The target is a gammaproteobacterial FMN-dependent NADH:quinone oxidoreductase.

Target sequence: MMKVWHIDSSSRNEQSHSRRITQQFIDSLSKKTAVESNPLNVAAGLPFLTDAMIGSYFTPDEQRTAEQKSVISVSNDIVTSAKDADVWVIGVPIYNFSMPASFKAFIDLLCRSKETFTYTETGPVGLLENKQVFVVVASGGTEIGSDVDFLTPWLKHCLGFIGVENVHFIHADKYSPEKEEAIAQQIETMTNSLVAD

Starting minibinder: GSLYGYSAADYEGVEISDEDMAPVKYAKKLFDNDKNISDSDRKKGQKLLKNFFDAYDDAEAKKTKSSEGIAYVAYLDLVVYFWRVFGP

Co-folded model of the target and the binder:
Amino acid sequence: MMKVWHIDSSSRNEQSHSRRITQQFIDSLSKKTAVESNPLNVAAGLPFLTDAMIGSYFTPDEQRTAEQKSVISVSNDIVTSAKDADVWVIGVPIYNFSMPASFKAFIDLLCRSKETFTYTETGPVGLLENKQVFVVVASGGTEIGSDVDFLTPWLKHCLGFIGVENVHFIHADKYSPEKEEAIAQQIETMTNSLVAD
Amino acid sequence: GSLYGYSAADYEGVEISDEDMAPVKYAKKLFDNDKNISDSDRKKGQKLLKNFFDAYDDAEAKKTKSSEGIAYVAYLDLVVYFWRVFGP
């Protein structure tokens, strides 16, 4: 049983390249092993980070007030999902050279003191371990990996900050039949590698 | 009063753990030594640190639920401000 966190953030439910390709990844994996998929639609909207949430992050659960527990409930669900999954499959389109605002809100709720990173006397350290993360980046115009792609390096950095070191990008740009076949082959290679252990 | 509106009554009897002290110690290093923050941020951070340590020492001496609640509010004000200035 492989536990998969399936995260999509495209504003389109239909005709989204990133949603199509994340599903293609999961379908490929499901043909090779038993998969328990946990979907998260970031585009449905998430609360923006507030000072009240930050204070609640620093308060141990047994000391949290009812209001403190309430304001972090969505972040708690995100953190629980992040810890529970072996594999994350993330779909994210480039909007205006970087991430959708909803995806930034997701990352803000994922980066939790005492849950996904912690402070030491000399600075923060990531707490997540043994995650394999696959990111489908979709773009109509921005060349992924170029100097005007401000999503890919930012997301790699944020994931590294919380301890996620095994991050693999699938570039869903420059669409053609040849590119679609290359993406399909990349997915097969990645899902074969996941089950080879 | 609390900078972020916390009430000491909500935190009566709450201990500040060694785990809680780690971000406090890191915040102290940064507010004292970081070269990029404004003088205003440094002074406010240093004031919040002093308020915390004064309240912490008072709670350790008195060991009352009221003094512990006051110390915990000072802790929360400090770490929220620290996160706003230096947070990831």
């Amino acid at each position: 049983m492989m536990k998969v966190w399936h995260i999509d953030s495209s504003s389109r439910n239909e005709q989204s390249h990133s949603r199509r390709i994340t599903q293609q990844f999961i379908d490929s994996l499901s043909k090779k092993t038993a998969v328990e998929s946990n979907p998260l639609n970031v585009a449905a909207g998430l609360p923006f980070l507030t000072d009240a949430m930050i204070g609640s992050y620093f308060t141990p659960d047994e000391q949290r007030t009812a209001e403190q527990k309430s304001v972090i409930s969505v972040s708690n669900d995100i953190v629980t999902s992040a810890k529970d999954a072996d594999v994350w499959v993330i779909g994210v389109p480039i909007y205006n050279f970087s991430m959708p605002a909803s995806f930034k809100a997701f990352i803000d709720l994922l980066c939790r003191s005492k849950e996904t990173f912690t402070y030491t006397e000399t600075g923060p350290v990531g707490l997540l371990e043994n995650k394999q993360v696959f990111v489908v980046v979709a773009s109509g115009g921005t060349e992924i990996g170029s100097d005007v792609d401000f999503l890919t390096p930012w997301l790699k950095h944020c994931l590294g900050f919380i301890g996620v070191e095994n991050v693999h990008f699938i570039h869903a740009d420059k669409y053609s039949p040849e590119k679609e076949e290359a993406i399909a082959q990349q997915i097969e290679t990645m899902t074969n590698s996941l089950v080879a252990d | 009063g609390s900078l972020y509106g916390y009430s000491a009554a909500d935190y009566e009897g709450v201990e500040i753990s060694d785990e809680d002290m780690a971000p406090v110690k890191y915040a102290k290093k940064l507010f004292d030594n970081d070269k990029n923050i404004s003088d205003s941020d440094r002074k406010k951070g240093q004031k919040l640190l002093k308020n915390f340590f004064d309240a912490y020492d008072d709670a350790e001496a008195k060991k009352t639920k009221s003094s512990e609640g006051i110390a915990y509010v000072a802790y929360l004000d400090l770490v929220v401000y620290f996160w706003r200035v230096f947070g990831p």

Every structure and binding outcome here comes from computational prediction, and none has been measured.

The first candidate changes the binder's Tyr4 to Arg and Arg84 to Lys, and is predicted to bind worse than the starting design, which remains the parent. Arg4 forms a salt bridge with the target's Asp51, where the tyrosine had rested. Lys84, however, does not keep the arginine's bridge to that aspartate, and the binder's Lys29 loses a hydrogen bond to the target backbone at Glu121. The ion pair has merely moved, and neither change can be blamed alone.

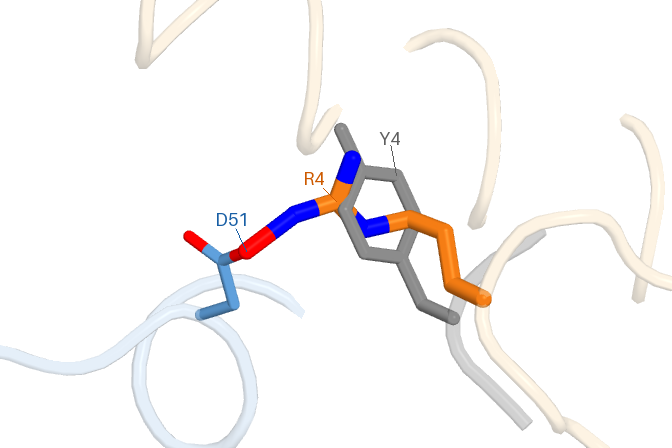
Tyr4 to Arg beside Asp51, with the old side chain in gray, the new one in orange and target residues in blue. These views use one predicted model apiece and draw its polar contacts as dashes; the discussion ignores those that don't recur across predictions.

Changing Pro88 to Gly, at the binder's C terminus, weakens the modelled interaction. The proline ring lies against the target's Phe117 and Phe161, whereas glycine offers a backbone hydrogen bond to target Tyr119 instead. A polar bond that competes with water is probably poor compensation for covering aromatic surface.

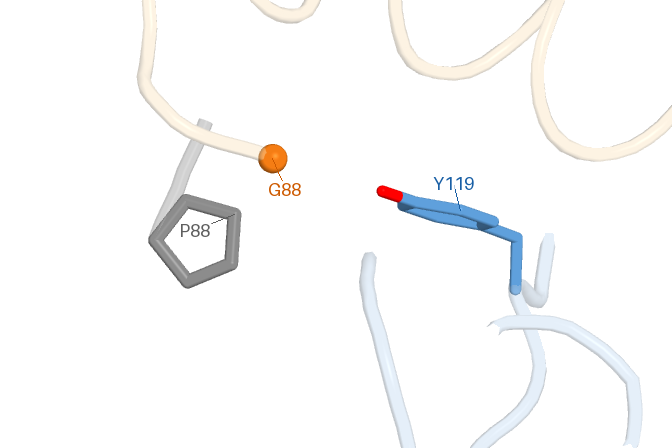
Pro88 to Gly near the target's Tyr119, with the old binder laid onto the new pose.

Tyr26 to Trp, in the binder's first helix, leaves predicted binding about the same. Both rings cover the target's Tyr119 and the turn from Thr122 through Gly123 to Pro124, although only tyrosine also packs against Glu121. This surface seems to accept either flat side chain. The parent keeps its tyrosine.

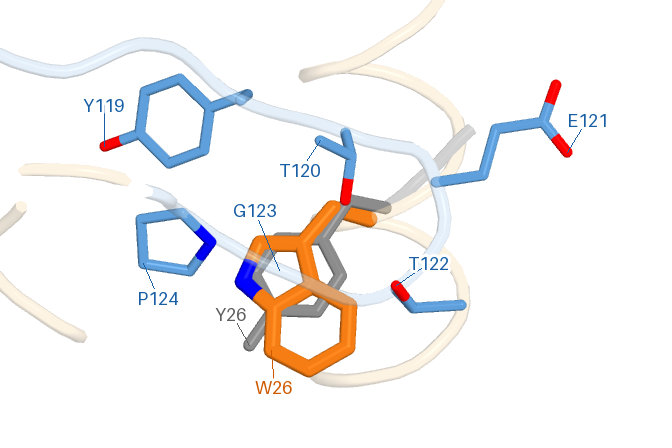
Tyr26 to Trp alongside target residues Tyr119 through Pro124.

A candidate with Val14 to Ile and Arg84 to Glu is expected to have much the same affinity as the parent and is set aside. Isoleucine meets the target's Gln63 as valine does. Glu84 replaces the salt bridge to target Asp51 with a nearby like charge, while the binder's Leu76 settles against target Gly55. Either the bridge contributes little or gains elsewhere mask its loss.

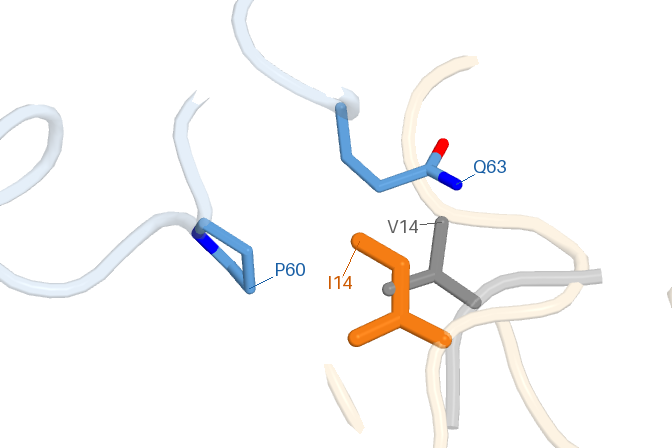
Val14 to Ile near the target's Pro60 and Gln63.

Together, Tyr6 to Phe, Tyr26 to Met and Tyr72 to Gln are predicted to impair binding. Phe6 gains contact with the target's Gly55, and Gln72, like the tyrosine before it, stays at the margin. Met26 only grazes the target's Tyr119 and the adjoining turn, which the ring had covered. Losing that broad face is a plausible cause, though it is not tested separately.

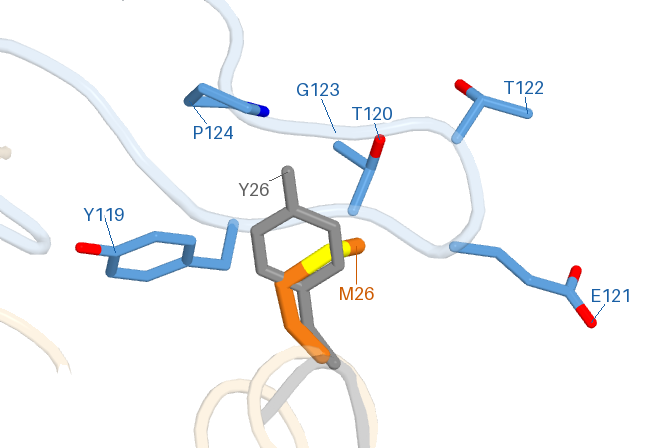
Tyr26 to Met alongside target residues Tyr119 through Pro124.

With Trp83 to Tyr, in the binder's third helix, the modelled interaction gets stronger, and this candidate becomes the parent. Both residues pack against the target's Ile54 and Phe58, so the contacts do not explain the gain. The smaller ring may fit this hydrophobic site more comfortably.

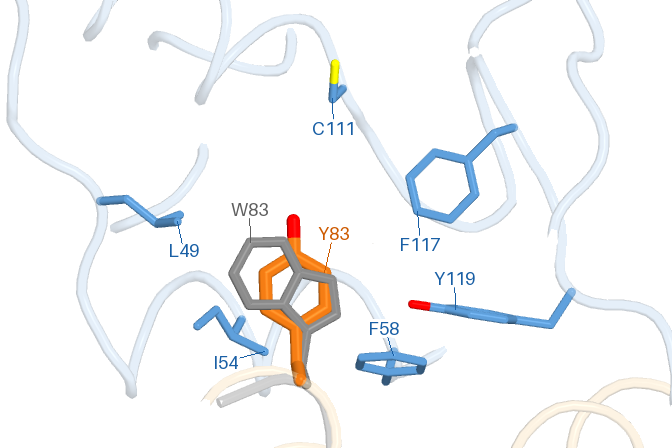
Trp83 to Tyr among the target's Leu49, Ile54, Phe58, Cys111, Phe117 and Tyr119.

Combining Ser40 to Glu, Tyr72 to Ala and Tyr83 to Glu is expected to reduce affinity sharply. Position 40 has no lasting contact before or after, and Ala72 gives up a marginal one. Glu83 still lies against the target's Ile54 and Phe58 and adds a hydrogen bond to its Tyr119. Stripping water from a carboxylate in such nonpolar surroundings is costly, which makes this the likeliest culprit of the three.

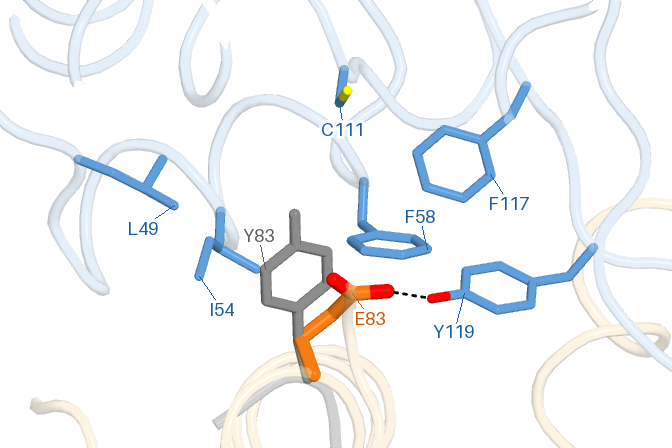
Tyr83 to Glu among the target's Leu49, Ile54, Phe58, Cys111, Phe117 and Tyr119.

The candidate carrying Val14 to Met, Glu19 to Phe and Phe82 to Val is predicted to bind worse. Met14 reaches the target's Pro60 as well as Gln63, but Phe19 leaves target Lys114, and Val82 no longer reaches target Tyr119. The binder's Pro23 also slips off target Phe58. Thinner coverage of these aromatic residues may outweigh the methionine's extra reach.

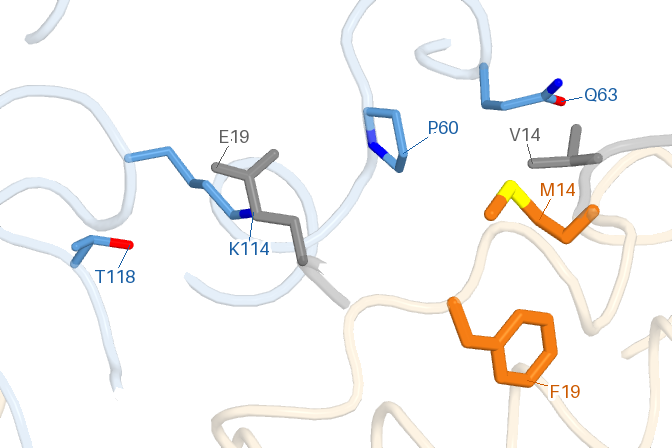
Val14 to Met and Glu19 to Phe, with the target's Pro60, Gln63, Lys114 and Thr118.

Tyr26 to Trp, now paired with Arg84 to Lys, is predicted to improve binding, and both changes join Tyr83 in the new parent. Trp26 again covers the target's Tyr119 and Thr122 through Pro124, and this time Lys84 preserves the salt bridge to target Asp51. No new contact accounts for the improvement. Neither change came with a gain in the starting design, so their value may depend on each other or on Tyr83.

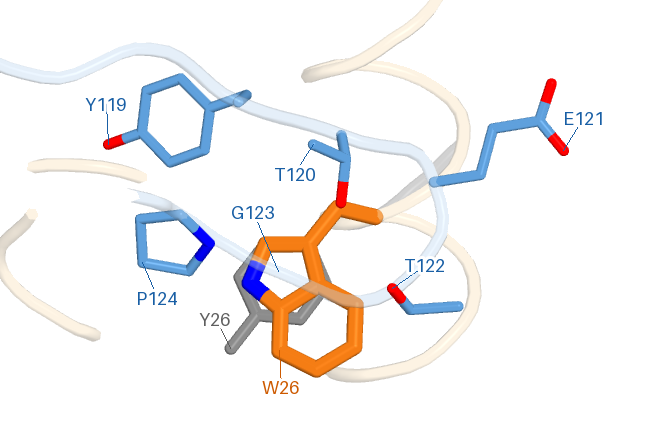
Tyr26 to Trp with target residues Tyr119 through Pro124.

The modelled interaction gets much weaker with Tyr6 to Phe and Pro23 to Met. Phe6 packs against the target's Gly55, and Met23 keeps the proline's partners, target Phe58 and Tyr119. The binder's Asp10 leaves target Thr65, but other contacts appear, so the pattern gives no clear reason for so large a decline.

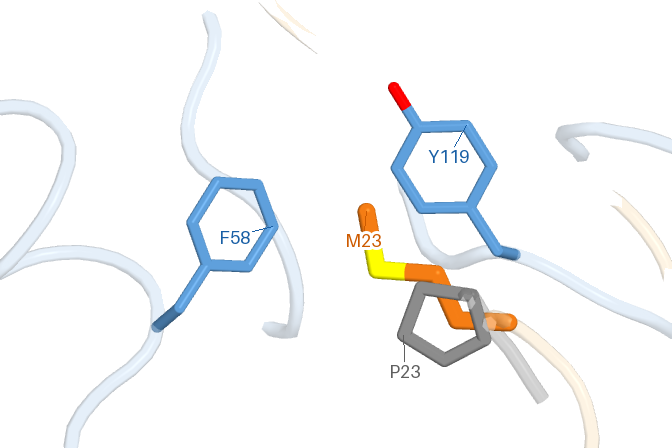
Pro23 to Met beside the target's Phe58 and Tyr119.

Changing the binder's Asn51 to Asp and Tyr72 to Lys makes no appreciable difference to predicted binding, and the parent is retained. Binder position 51, in the second helix, makes no stable contact in either form. Lys72 trades light contact with the target's Phe58, Thr59 and Pro60 for a hydrogen bond to its Gln63. Such a bond may be worth little more than the bonds to water it replaces.

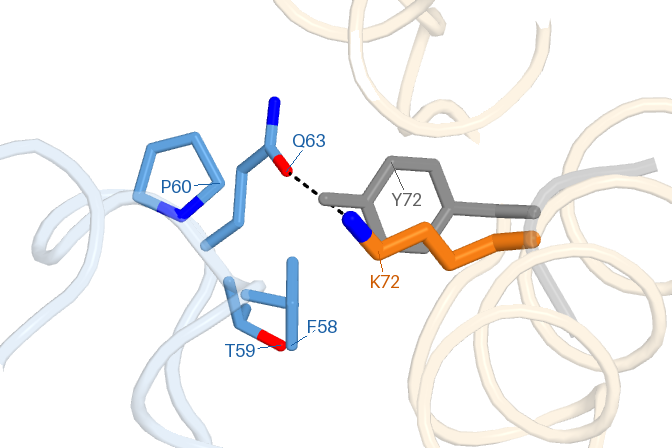
Tyr72 to Lys near the target's Phe58, Thr59, Pro60 and Gln63.

Glu19 to Phe with Pro23 to Met is predicted to bind far worse. Phe19 only brushes the target's Lys114, against which the glutamate packs, and Met23 again meets target Phe58 and Tyr119. New hydrogen bonds, from the binder's Tyr72 to the backbone of Phe58 and from its Gly87 backbone to Tyr119, do not rescue the candidate.

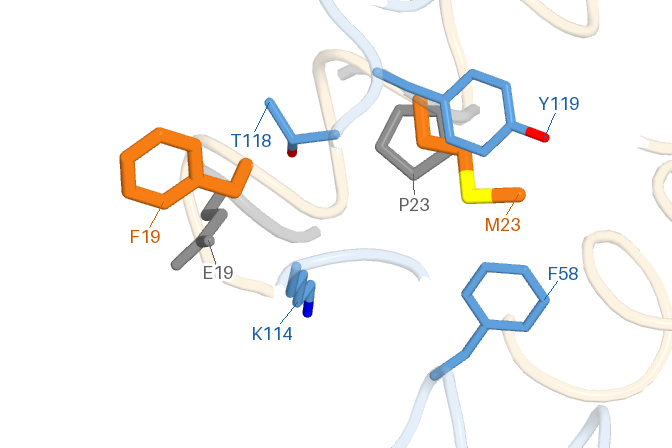
Pro23 to Met and Glu19 to Phe, with the target's Phe58, Lys114, Thr118 and Tyr119.

On its own, Pro23 to Met is expected to reduce affinity. Its partners are still the target's Phe58 and Tyr119, so the cause may be shape: proline presents a compact, rigid ring and suits the start of a helix, while methionine is long and flexible. The decline is smaller than in either pairing, suggesting that Phe6 and Phe19 each add a cost alongside Met23.

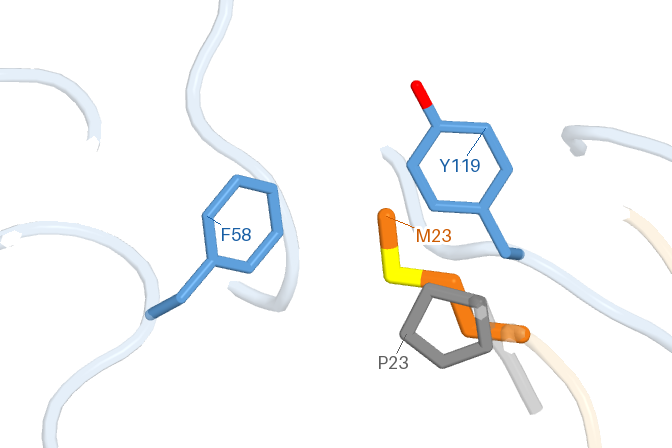
Pro23 to Met with the target's Phe58 and Tyr119.

Ala22 to Gly and Leu76 to Met greatly weaken the modelled interaction. Without its methyl group, position 22 no longer packs against the target's Tyr119 and Thr120, and the neighboring Pro23 loses target Phe58. Met76 does gain contact with target Gly55. Glycine may loosen the start of the first helix, though the methionine could share responsibility.

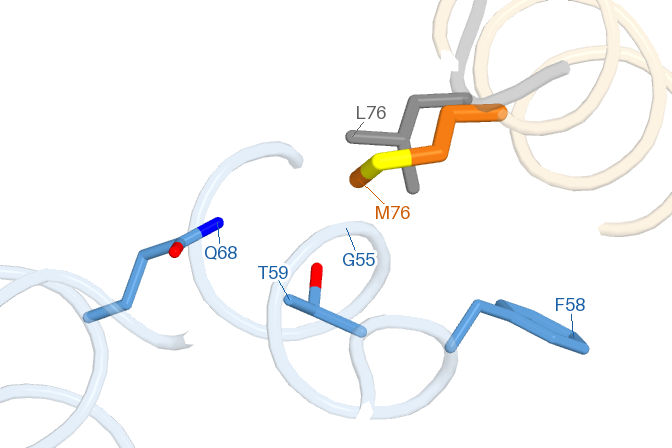
Leu76 to Met near the target's Gly55, Phe58, Thr59 and Gln68.

A candidate with Tyr11 to His, Val14 to Ser and Val79 to Met is predicted to impair binding severely. His11 loses the tyrosine's hydrogen bond and packing with the target's Gln68, and Ser14 hardly reaches target Gln63. Met79 stays on target Phe58, but the binder's Pro23 comes off it. Shorter side chains in the binder's N-terminal loop and added bulk at Phe58 could both contribute.

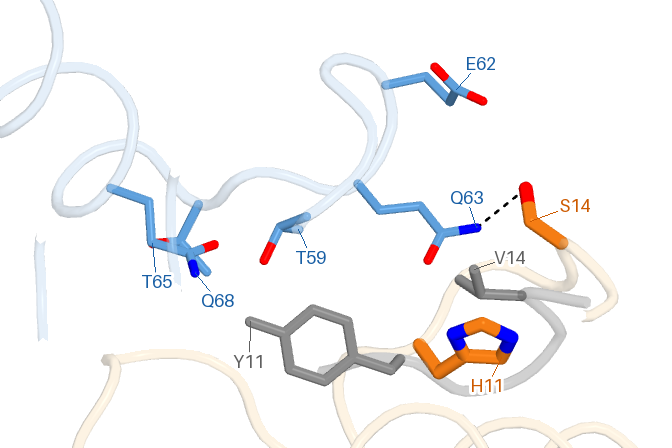
Tyr11 to His and Val14 to Ser, with the target's Thr59, Glu62, Gln63, Thr65 and Gln68.

Val14 to Gly, Ala22 to Gln and Lys84 to Gln are together expected to reduce affinity substantially. Gly14 loses the target's Gln63, and Gln84 holds target Asp51 by a hydrogen bond instead of a salt bridge. Gln22 keeps alanine's packing and bonds to the target backbone at Glu121, but the binder's Lys25 loses its bridge to that glutamate, and Tyr11 its bond to target Gln68. The losses are too widespread to assign to one change.

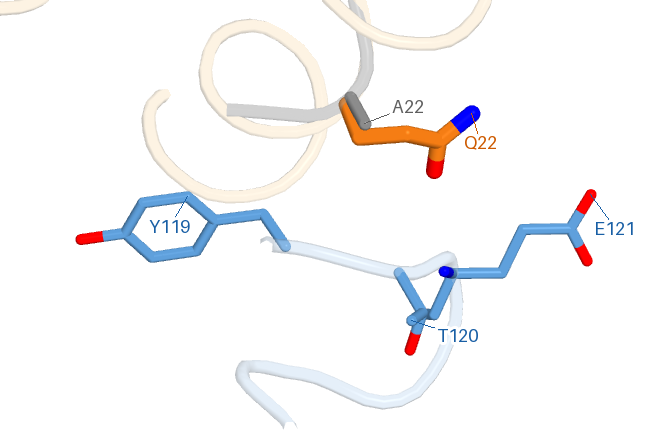
Ala22 to Gln beside the target's Tyr119, Thr120 and Glu121.

With Glu19 to Ile, Asp32 to Asn and Tyr72 to Phe, the candidate is predicted to bind better, and all three changes are kept. Ile19 gives up contact with the target's Lys114, and position 32 remains out of contact. Phe72 packs against target Thr59 and Pro60, which tyrosine only skims, while the binder's Leu76 closes on target Phe58 and its Gly13 backbone bonds to target Gln63. Better nonpolar packing is a reasonable explanation, although no change is isolated.

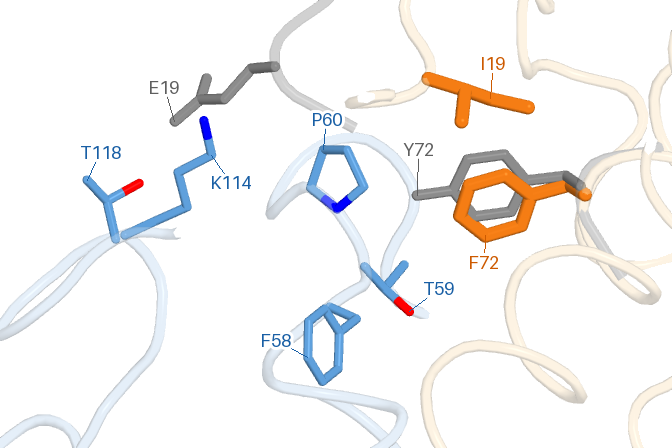
Tyr72 to Phe and Glu19 to Ile, with the target's Phe58, Thr59, Pro60, Lys114 and Thr118.

This candidate is the best overall, with a confidently modelled interface, and is predicted to bind far better than the starting design. It carries Ile19, Trp26, Asn32, Phe72, Tyr83 and Lys84.

Final sequence: GSLYGYSAADYEGVEISDIDMAPVKWAKKLFNNDKNISDSDRKKGQKLLKNFFDAYDDAEAKKTKSSEGIAFVAYLDLVVYFYKVFGP

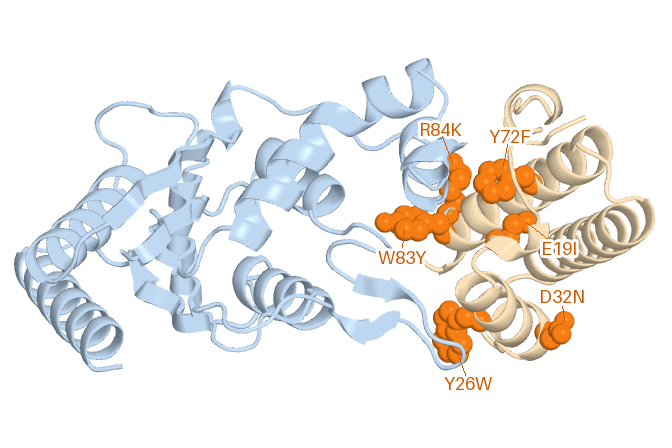
The final complex, with the target in pale blue, the binder in pale orange and the side chains that differ from the start as orange spheres.

The predictions favor a binder that covers the target's Ile54, Phe58 and Tyr119 with closely fitting, largely nonpolar side chains. On the binder, that means proline at 23, tyrosine in preference to tryptophan at 83, and a broad aromatic ring at 26 over the turn ending at target Pro124. Ala22, Leu76, Val79, Val80 and Phe82 fill out this surface. At its ends, Pro88 covers the target's Phe117 and Phe161, and Phe72 meets its Thr59 and Pro60.

Around the rim, the best design pairs its Asp20, Lys25 and Lys84 with the target's Lys114, Glu121 and Asp51, respectively, although a charge reversal at 84 is tolerated in one combination. Its Tyr11 and Val14 hold the N-terminal loop against target Gln68 and Gln63.

The predictions most clearly disfavor methionine at binder position 23 and glycine at 88. Evidence from combined changes also argues against a carboxylate at 83, loss of the ring at 11, 26 or 82, very small residues at 14, glycine at 22, and phenylalanine at 6 or 19. Extra hydrogen bonds repeatedly fail to improve modelled binding when existing packing is disturbed.